Interviewer: What is the target?

Designer: It is a Bacteroidota protein containing a ParB-related ThiF-related cassette protein E domain, and our sequence may be just one domain of it. The binder is a 68-residue helical minibinder.

Interviewer: The target sequence is: MNTNFFKQIAGLEIEGTLHLTIRKDTENIVISILLNNDACGDKAKNLIPSLIIKGTAEELDEQFFATIEKPIESTSSLMVDMENYLKAQEIAKRQSQMEKEKADREKKEKEKRAKKYNELMEKVEELAKQEKPREAWMKLPSVEEYPEHAEKIRKRRKELSALFQPNLFEID

The starting binder is: SEALEMSKLLDSVEEALEGLSEPVAEAARRILEKIRDQGFDNPYTRAFLRILAEYVAEEAEEEEEEEQ

Structure prediction before any mutation:
Amino acid sequence: MNTNFFKQIAGLEIEGTLHLTIRKDTENIVISILLNNDACGDKAKNLIPSLIIKGTAEELDEQFFATIEKPIESTSSLMVDMENYLKAQEIAKRQSQMEKEKADREKKEKEKRAKKYNELMEKVEELAKQEKPREAWMKLPSVEEYPEHAEKIRKRRKELSALFQPNLFEID
Amino acid sequence: SEALEMSKLLDSVEEALEGLSEPVAEAARRILEKIRDQGFDNPYTRAFLRILAEYVAEEAEEEEEEEQ
């Protein structure tokens, strides 16, 4: 007598491990079917129930695969979708962490820039206080490097240049 | 009844999806659609709904903590 049991198993559209437990009972056979897929996460392994099927050998020879096909393939489809959900969740978590790290770096760089600008302006004012306006003028930060302070830099540049280079012919 | 409890849980999960990024929420919606199509007489769909609800709740809590 030929069987096609393994061809029918191969034809199931499932992913994972199919566990079959078979128990003989007087005139019947009882089969427990459990589909396991590690990609669904640990919670799924403990909560997904077995499918239980009971029948005579003749009934199961005729109906076993027709009976289990849709339930098992539907379960496998849900497991695959759960895997995709977990992957999407992991990607979103990584992106949020990268954005947070980028924002932290930008904040630290802005603070470092502000501190450096203040230090440069303190040096400029110290030189001006020492009556060295040309040296103070040369030490002014670049407007291109510190565009957020452009008006302050331009104003101070004009004030300092007037102290060592009065110029009636330059444009304001 | 269990069917009523599952229907309430499904609604709660669907509401919680609004707090998640769109790719994560869309993946969860695909699971919810299959659960609706299969119905709650099926113990597999009930198990998957409970599992999904736990994952969605955990993700929503993590996003709230990150925004603080």

Where do they meet?

Designer: Binder helices 2 and 3 lie against a helical stretch of the target that includes L78, M82 and Y85, and against the neighbouring target segment from C40 to L51. All structures and binding changes here are computed predictions, not experimental observations.

Interviewer: Call the best design at any point the parent. What does Y44F+E54K do?

Designer: In helix 3, Y44 hydrogen-bonds to the backbone of target P49 and L51, and E54 forms a salt bridge with target K43. The pair is expected to hurt. F44 keeps nonpolar contacts but lacks the bonding hydroxyl, while K54 makes no lasting contact. Either substitution, or their combination, could be responsible.

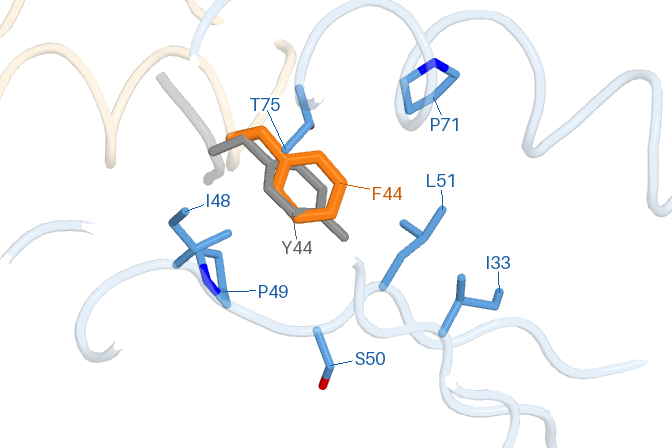
Y44F is shown near target I48, P49 and L51, with the old side chain gray, the new one orange and target residues blue. Here and below, any dashes link polar atoms that lie close in one sampled model; only those that persist from model to model count as bonds in the text.

Interviewer: And Q38P+F48V?

Designer: Q38, in helix 2, grazes target S74 and L78, while F48, in helix 3, rests against target I48, T75, L78 and M79. Predicted affinity is lower. V48 reaches only L78, and P38 has no stable partner. Proline may strain the helix, though its effect cannot be separated from the lost packing.

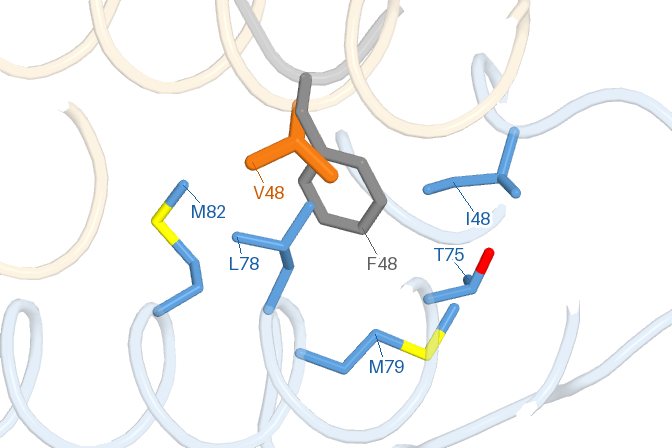
F48V is shown with target I48, T75, L78 and M79.

Interviewer: What about T45A+A47E+L52F?

Designer: All lie in helix 3. T45 brushes target L78, A47 brushes target L47 through P49, and L52 contacts target Y85. This mutant is expected to hurt. E47 meets P49 and F52 adds target M82, but binder Y44 loses its bonds to the target backbone. The larger side chains may shift how the helix sits.

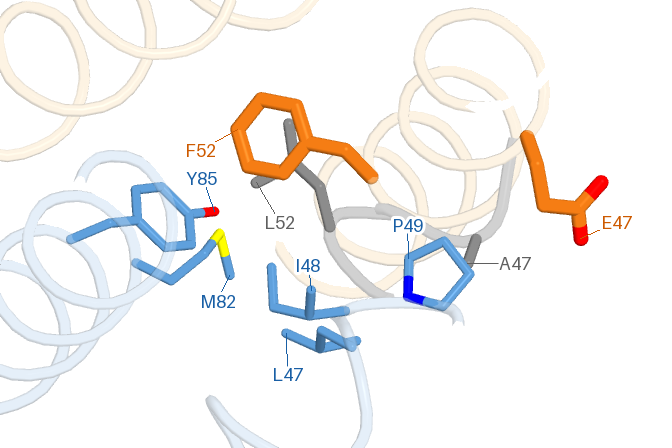
L52F and A47E appear with target L47, P49, M82 and Y85.

Interviewer: How does V24P+Y44Q fare?

Designer: V24, early in helix 2, touches target Y85 and A88, and Y44 bonds to the target backbone. Predicted affinity is higher, so this becomes the parent. P24 extends to target Q89 and A92, while Q44 bonds to the backbone of target P49 and S50. Proline often suits a helix's first turn, and a flexible amide suits exposed backbone, so either could contribute.

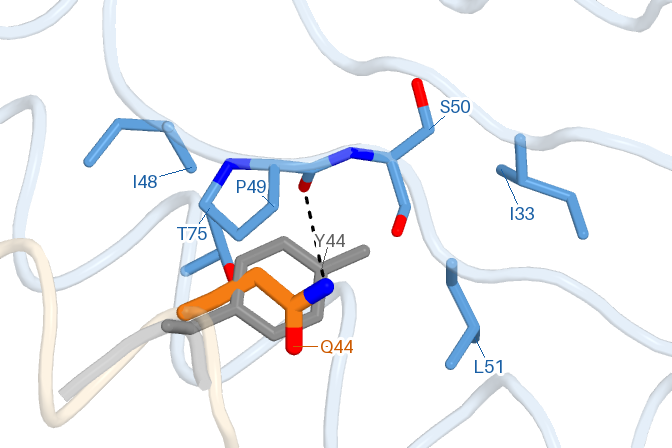
Y44Q is shown beside target I48, P49, S50 and L51.

Interviewer: What happens with R30Q+L52I?

Designer: R30, in helix 2, skims target D81, and L52 now lies against target M82 and Y85. Predicted affinity is about the same, and the parent stays. Q30 makes no lasting contact, while I52 keeps both partners, suggesting that either isomer serves.

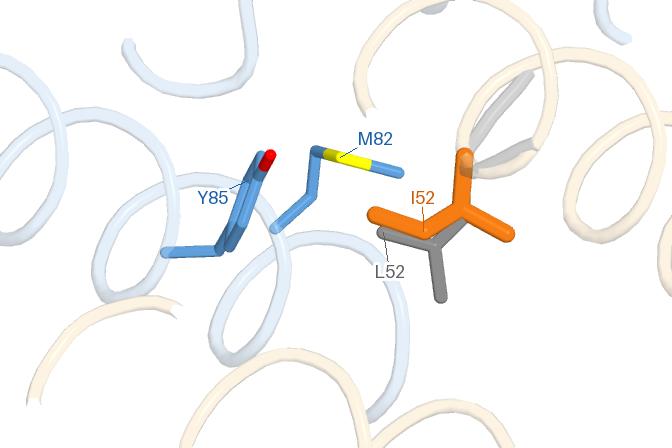
L52I is shown with target M82 and Y85.

Interviewer: And A47G+F48I+I51L?

Designer: In helix 3, A47 touches target I48. F48 spans target I48, T75, L78, M79 and M82, and I51 meets target K43, A44, L47 and I48. The combination is expected to help and becomes the parent. G47 makes only light contact, binder I48 keeps target I48, T75 and L78, and binder L51 trades target I48 for M82. Binder N42 gains hydrogen bonds to target P71 and T75. Less bulk may let the helix settle better, but no single substitution can take the credit.

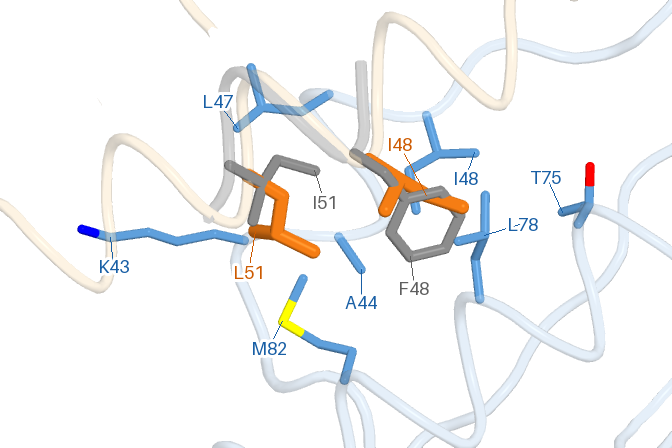
I51L and F48I appear with target A44, L47, I48, L78 and M82.

Interviewer: What does K34E+G47Q+L51A do?

Designer: K34, in helix 2, bonds to target S77 and pairs with target D81. G47 skims the target, and binder L51 sits among target K43, A44, L47 and M82. Predicted affinity is far lower. Q47 gains contact with target L47 through P49, but A51 scarcely reaches M82, and E34 puts a negative charge beside D81. Lost hydrophobic packing and repulsion are both plausible causes.

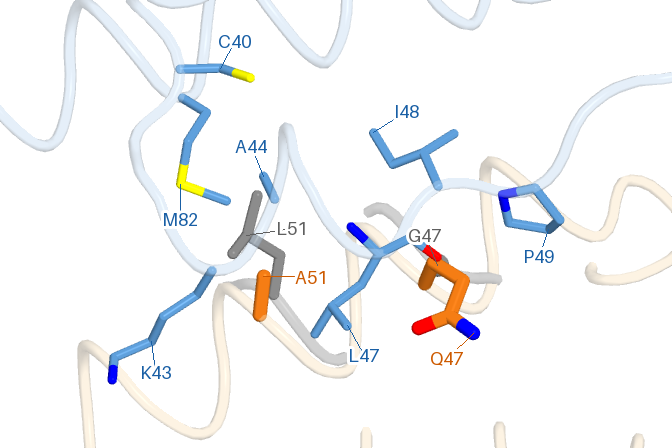
L51A and G47Q appear with target K43, L47, P49 and M82.

Interviewer: What about I48V+E59D?

Designer: Binder I48 contacts target I48, T75 and L78, and E59, farther along helix 3, hydrogen-bonds to target Q89. Little change is expected, so the parent remains. V48 loses T75, and D59 bonds to target Y85 instead. A slightly smaller branched side chain seems adequate at 48.

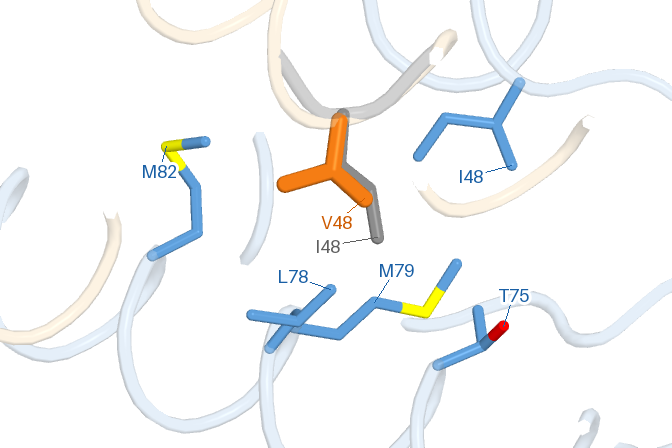
Binder I48V is shown with target I48, T75 and L78.

Interviewer: And P24V+Q38L+E54R?

Designer: P24 touches target Y85, A88, Q89 and A92, Q38 grazes target S74 and L78, and E54 pairs with target K43. Predicted affinity hardly moves. V24 loses Q89 and A92, L38 makes fuller contact, and R54 touches K43 without a salt bridge. Gains and losses may cancel.

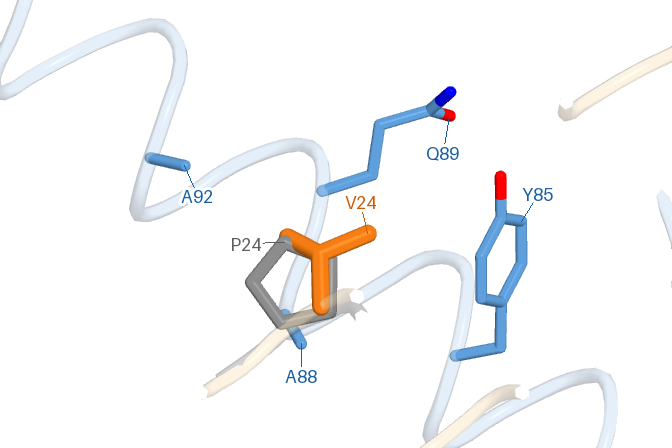
P24V is shown with target Y85, A88, Q89 and A92.

Interviewer: How about E18P+P23E+Y55E?

Designer: E18, in helix 1, has no stable contact, and P23, in helix 2, brushes target A88. Y55, in helix 3, bonds to the backbone of target C40 and touches target M82 and L86. The expected effect is neutral. P18 and E23 add nothing, while E55 keeps M82 and L86 and takes over binder E54's salt bridge to target K43, perhaps offsetting the lost bond.

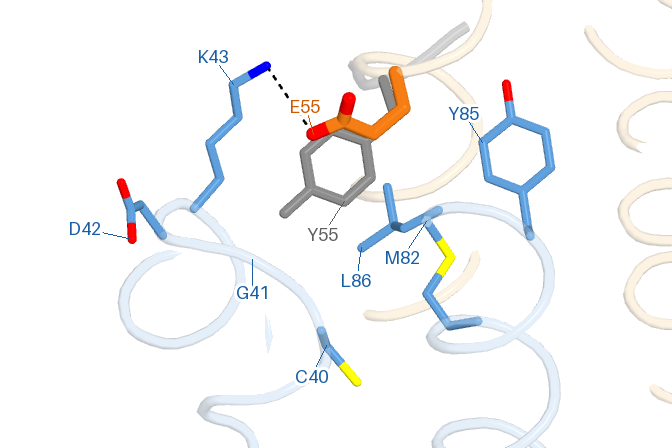
Y55E is shown with target C40, K43, M82 and L86.

Interviewer: What comes of Y55F+E59N?

Designer: Y55 bonds to target C40, and E59 to target Q89. Predicted affinity is essentially unchanged. F55 lies against target M82, Y85 and L86, and N59 bonds to Y85. The binder tyrosine's hydroxyl appears dispensable.

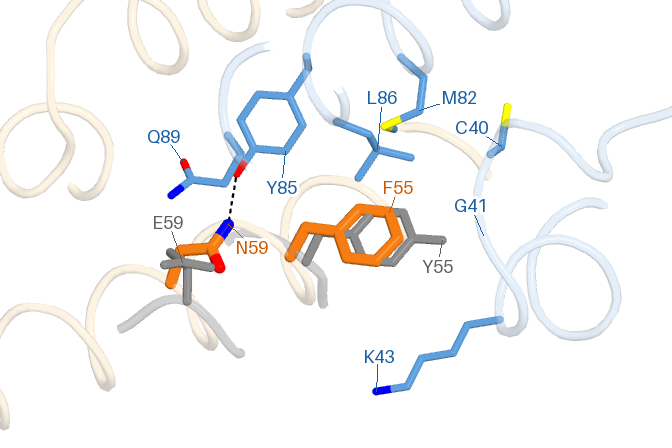
Y55F and E59N appear with target C40, Y85, L86 and Q89.

Interviewer: And Y55F+E58Q?

Designer: Along with Y55's bond to target C40, this involves E58's salt bridge from helix 3 to target K43. It is expected neither to help nor to hurt. F55 retains target M82 and L86, while Q58 only grazes K43. That bridge probably adds little, as is common for charges exposed to water.

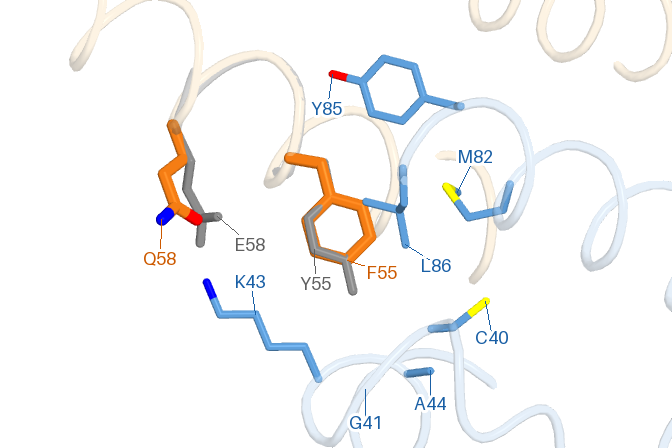
Y55F and E58Q appear with target C40, K43, M82 and L86.

Interviewer: What does K34R+E66D do?

Designer: K34 pairs with target D81, and E66, near the end of helix 3, with target K100. Predicted affinity stays level. R34 preserves the salt bridge and the bond to target S77, while the shorter D66 hardly reaches K100. Arginine seems a fair replacement, and the outlying bridge looks minor.

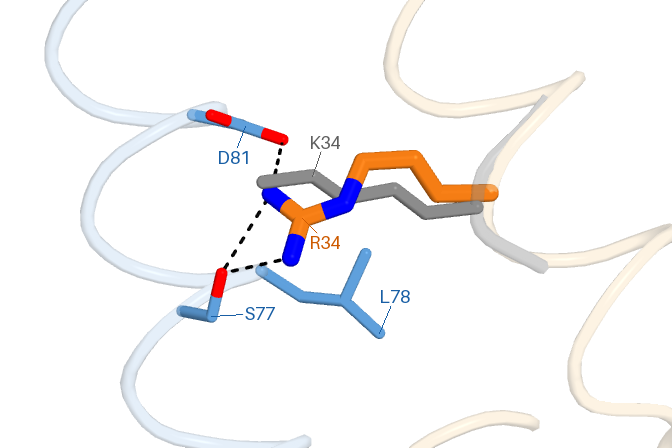
K34R is shown with target S77, L78 and D81.

Interviewer: What about I31E+I48P+Y55H?

Designer: I31, in helix 2, contacts target D81 and M82. Binder I48 meets target I48, T75 and L78, and Y55 meets target C40, M82 and L86. This is expected to hurt greatly. E31 touches target M82 and Y85, P48 touches target L78 and M79, and H55 bonds to Y85, while binder P24 loses most of its contacts. Proline within helix 3 and a charge beside M82 may disturb the whole fit, though neither is isolated.

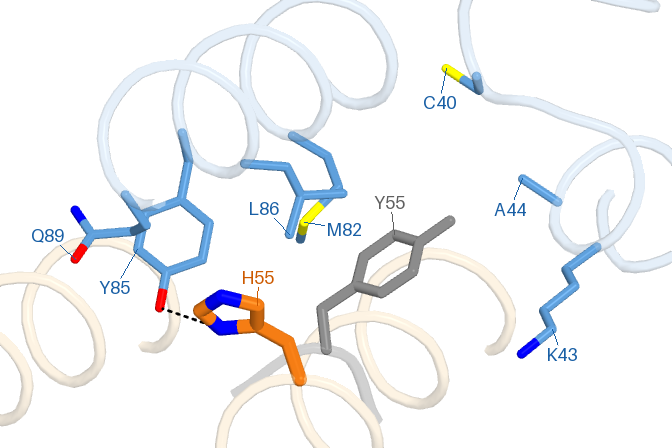
Y55H is shown with target C40, M82, Y85, L86 and Q89.

Interviewer: And P24E+K34S+E54M?

Designer: P24 lies by target Y85 through A92, while K34 and E54 pair with target D81 and K43 respectively. Predicted affinity is similar to the parent's. E24 loses Y85, S34 makes only faint contact, and M54 rests on target K43 and L47. Neither salt bridge seems essential.

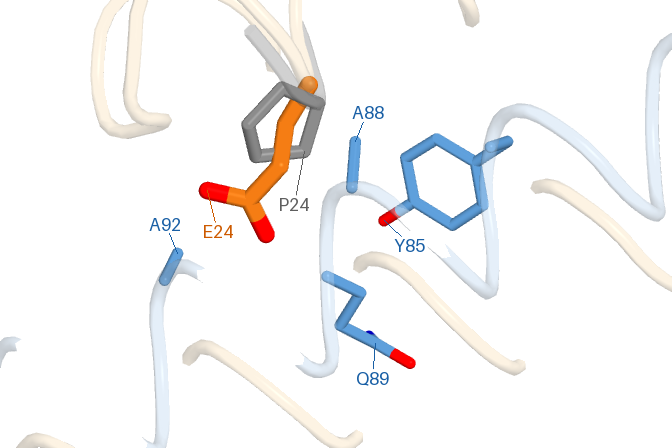
P24E is shown with target Y85, A88, Q89 and A92.

Interviewer: How does Q44M+E59G fare?

Designer: In this parent, Q44 bonds to target T75 and the backbone of target I33 and P49, and E59 bonds to target Q89. No real change is predicted. M44 nestles among target I48, S50, L51, I72 and T75, while G59 just brushes Q89. Nonpolar packing may compensate for glutamine's bonds.

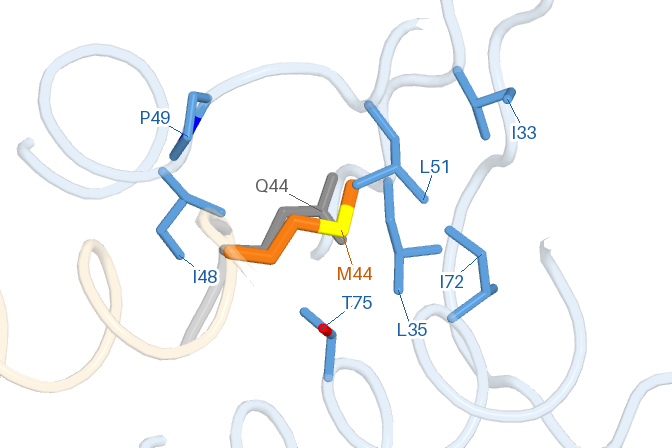
Q44M is shown with target I48, L51, I72 and T75.

Interviewer: And Q44M+R50Q+V56Y?

Designer: Q44 has those same bonds, while R50 and V56, also in helix 3, skim target L47 and Y85 respectively. Predicted affinity again holds steady. M44 packs as before, and Q50 and Y56 remain marginal, which supports methionine as a workable alternative at 44.

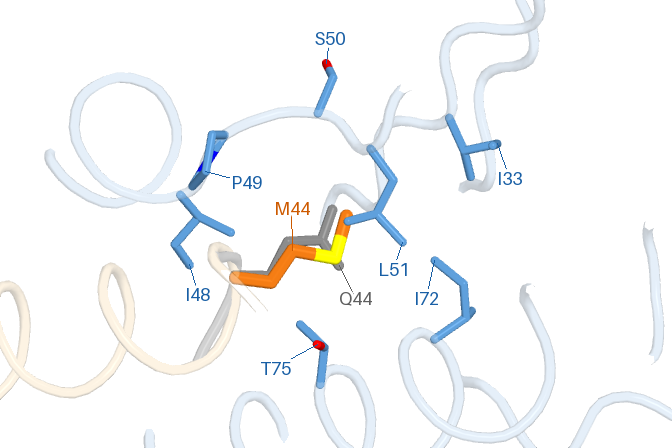
Q44M appears with target I33, P49, S50, I72 and T75.

Interviewer: What happens with I31Q+E66W?

Designer: I31 touches target D81 and M82, and E66 pairs with target K100. The mutant is expected to bind about as well as the parent. Q31 keeps both contacts and bonds to the backbone of target L78, while W66 leans on K100. A neutral polar side chain apparently fits at 31.

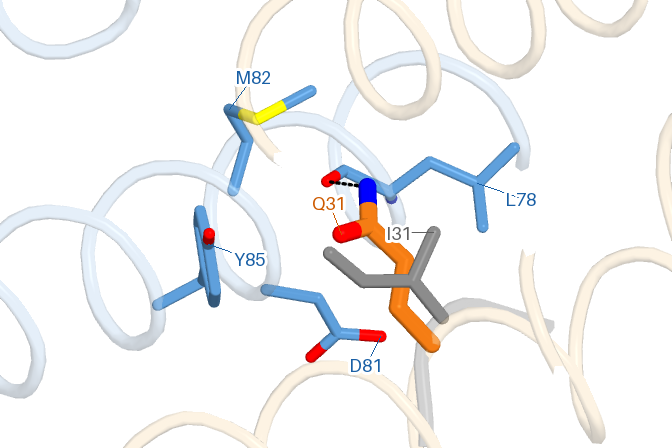
I31Q is shown with target L78, D81, M82 and Y85.

Interviewer: Which design is best overall?

Designer: The one carrying V24P+Y44Q and A47G+F48I+I51L, with none of the neutral mutants carried forward. Its predicted affinity is far higher than the starting binder's, and its interface is modelled with confidence.

Its sequence is: SEALEMSKLLDSVEEALEGLSEPPAEAARRILEKIRDQGFDNPQTRGILRLLAEYVAEEAEEEEEEEQ

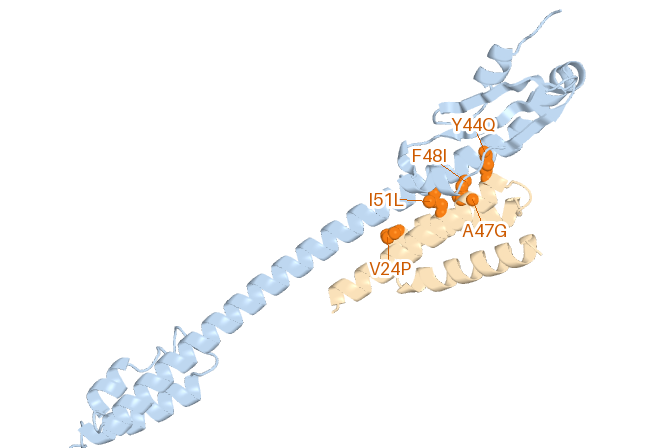
The final complex shows the target in pale blue and the binder in pale orange, with side chains that differ from the start as orange spheres.

Interviewer: So what does this target want from a binder?

Designer: The predictions favor a medium-sized aliphatic core, with isoleucine or valine at binder position 48 against target I48 and L78, and leucine at 51 between target L47 and M82. Leucine or isoleucine at 52 covers target M82 and Y85. At 44 they favor a flexible side chain, either glutamine bonding to the target backbone or methionine packing nearby. Glycine at 47 and proline at 24 belong to the best design, though 24 accepts alternatives, as do 55 and 59. Individual salt bridges seem to matter little.

The predictions disfavor combinations that shrink binder 51 to alanine, put glutamate at 31 or 34 near target D81, or place proline at 38 or 48. Because those substitutions all come in groups, each warning remains an inference.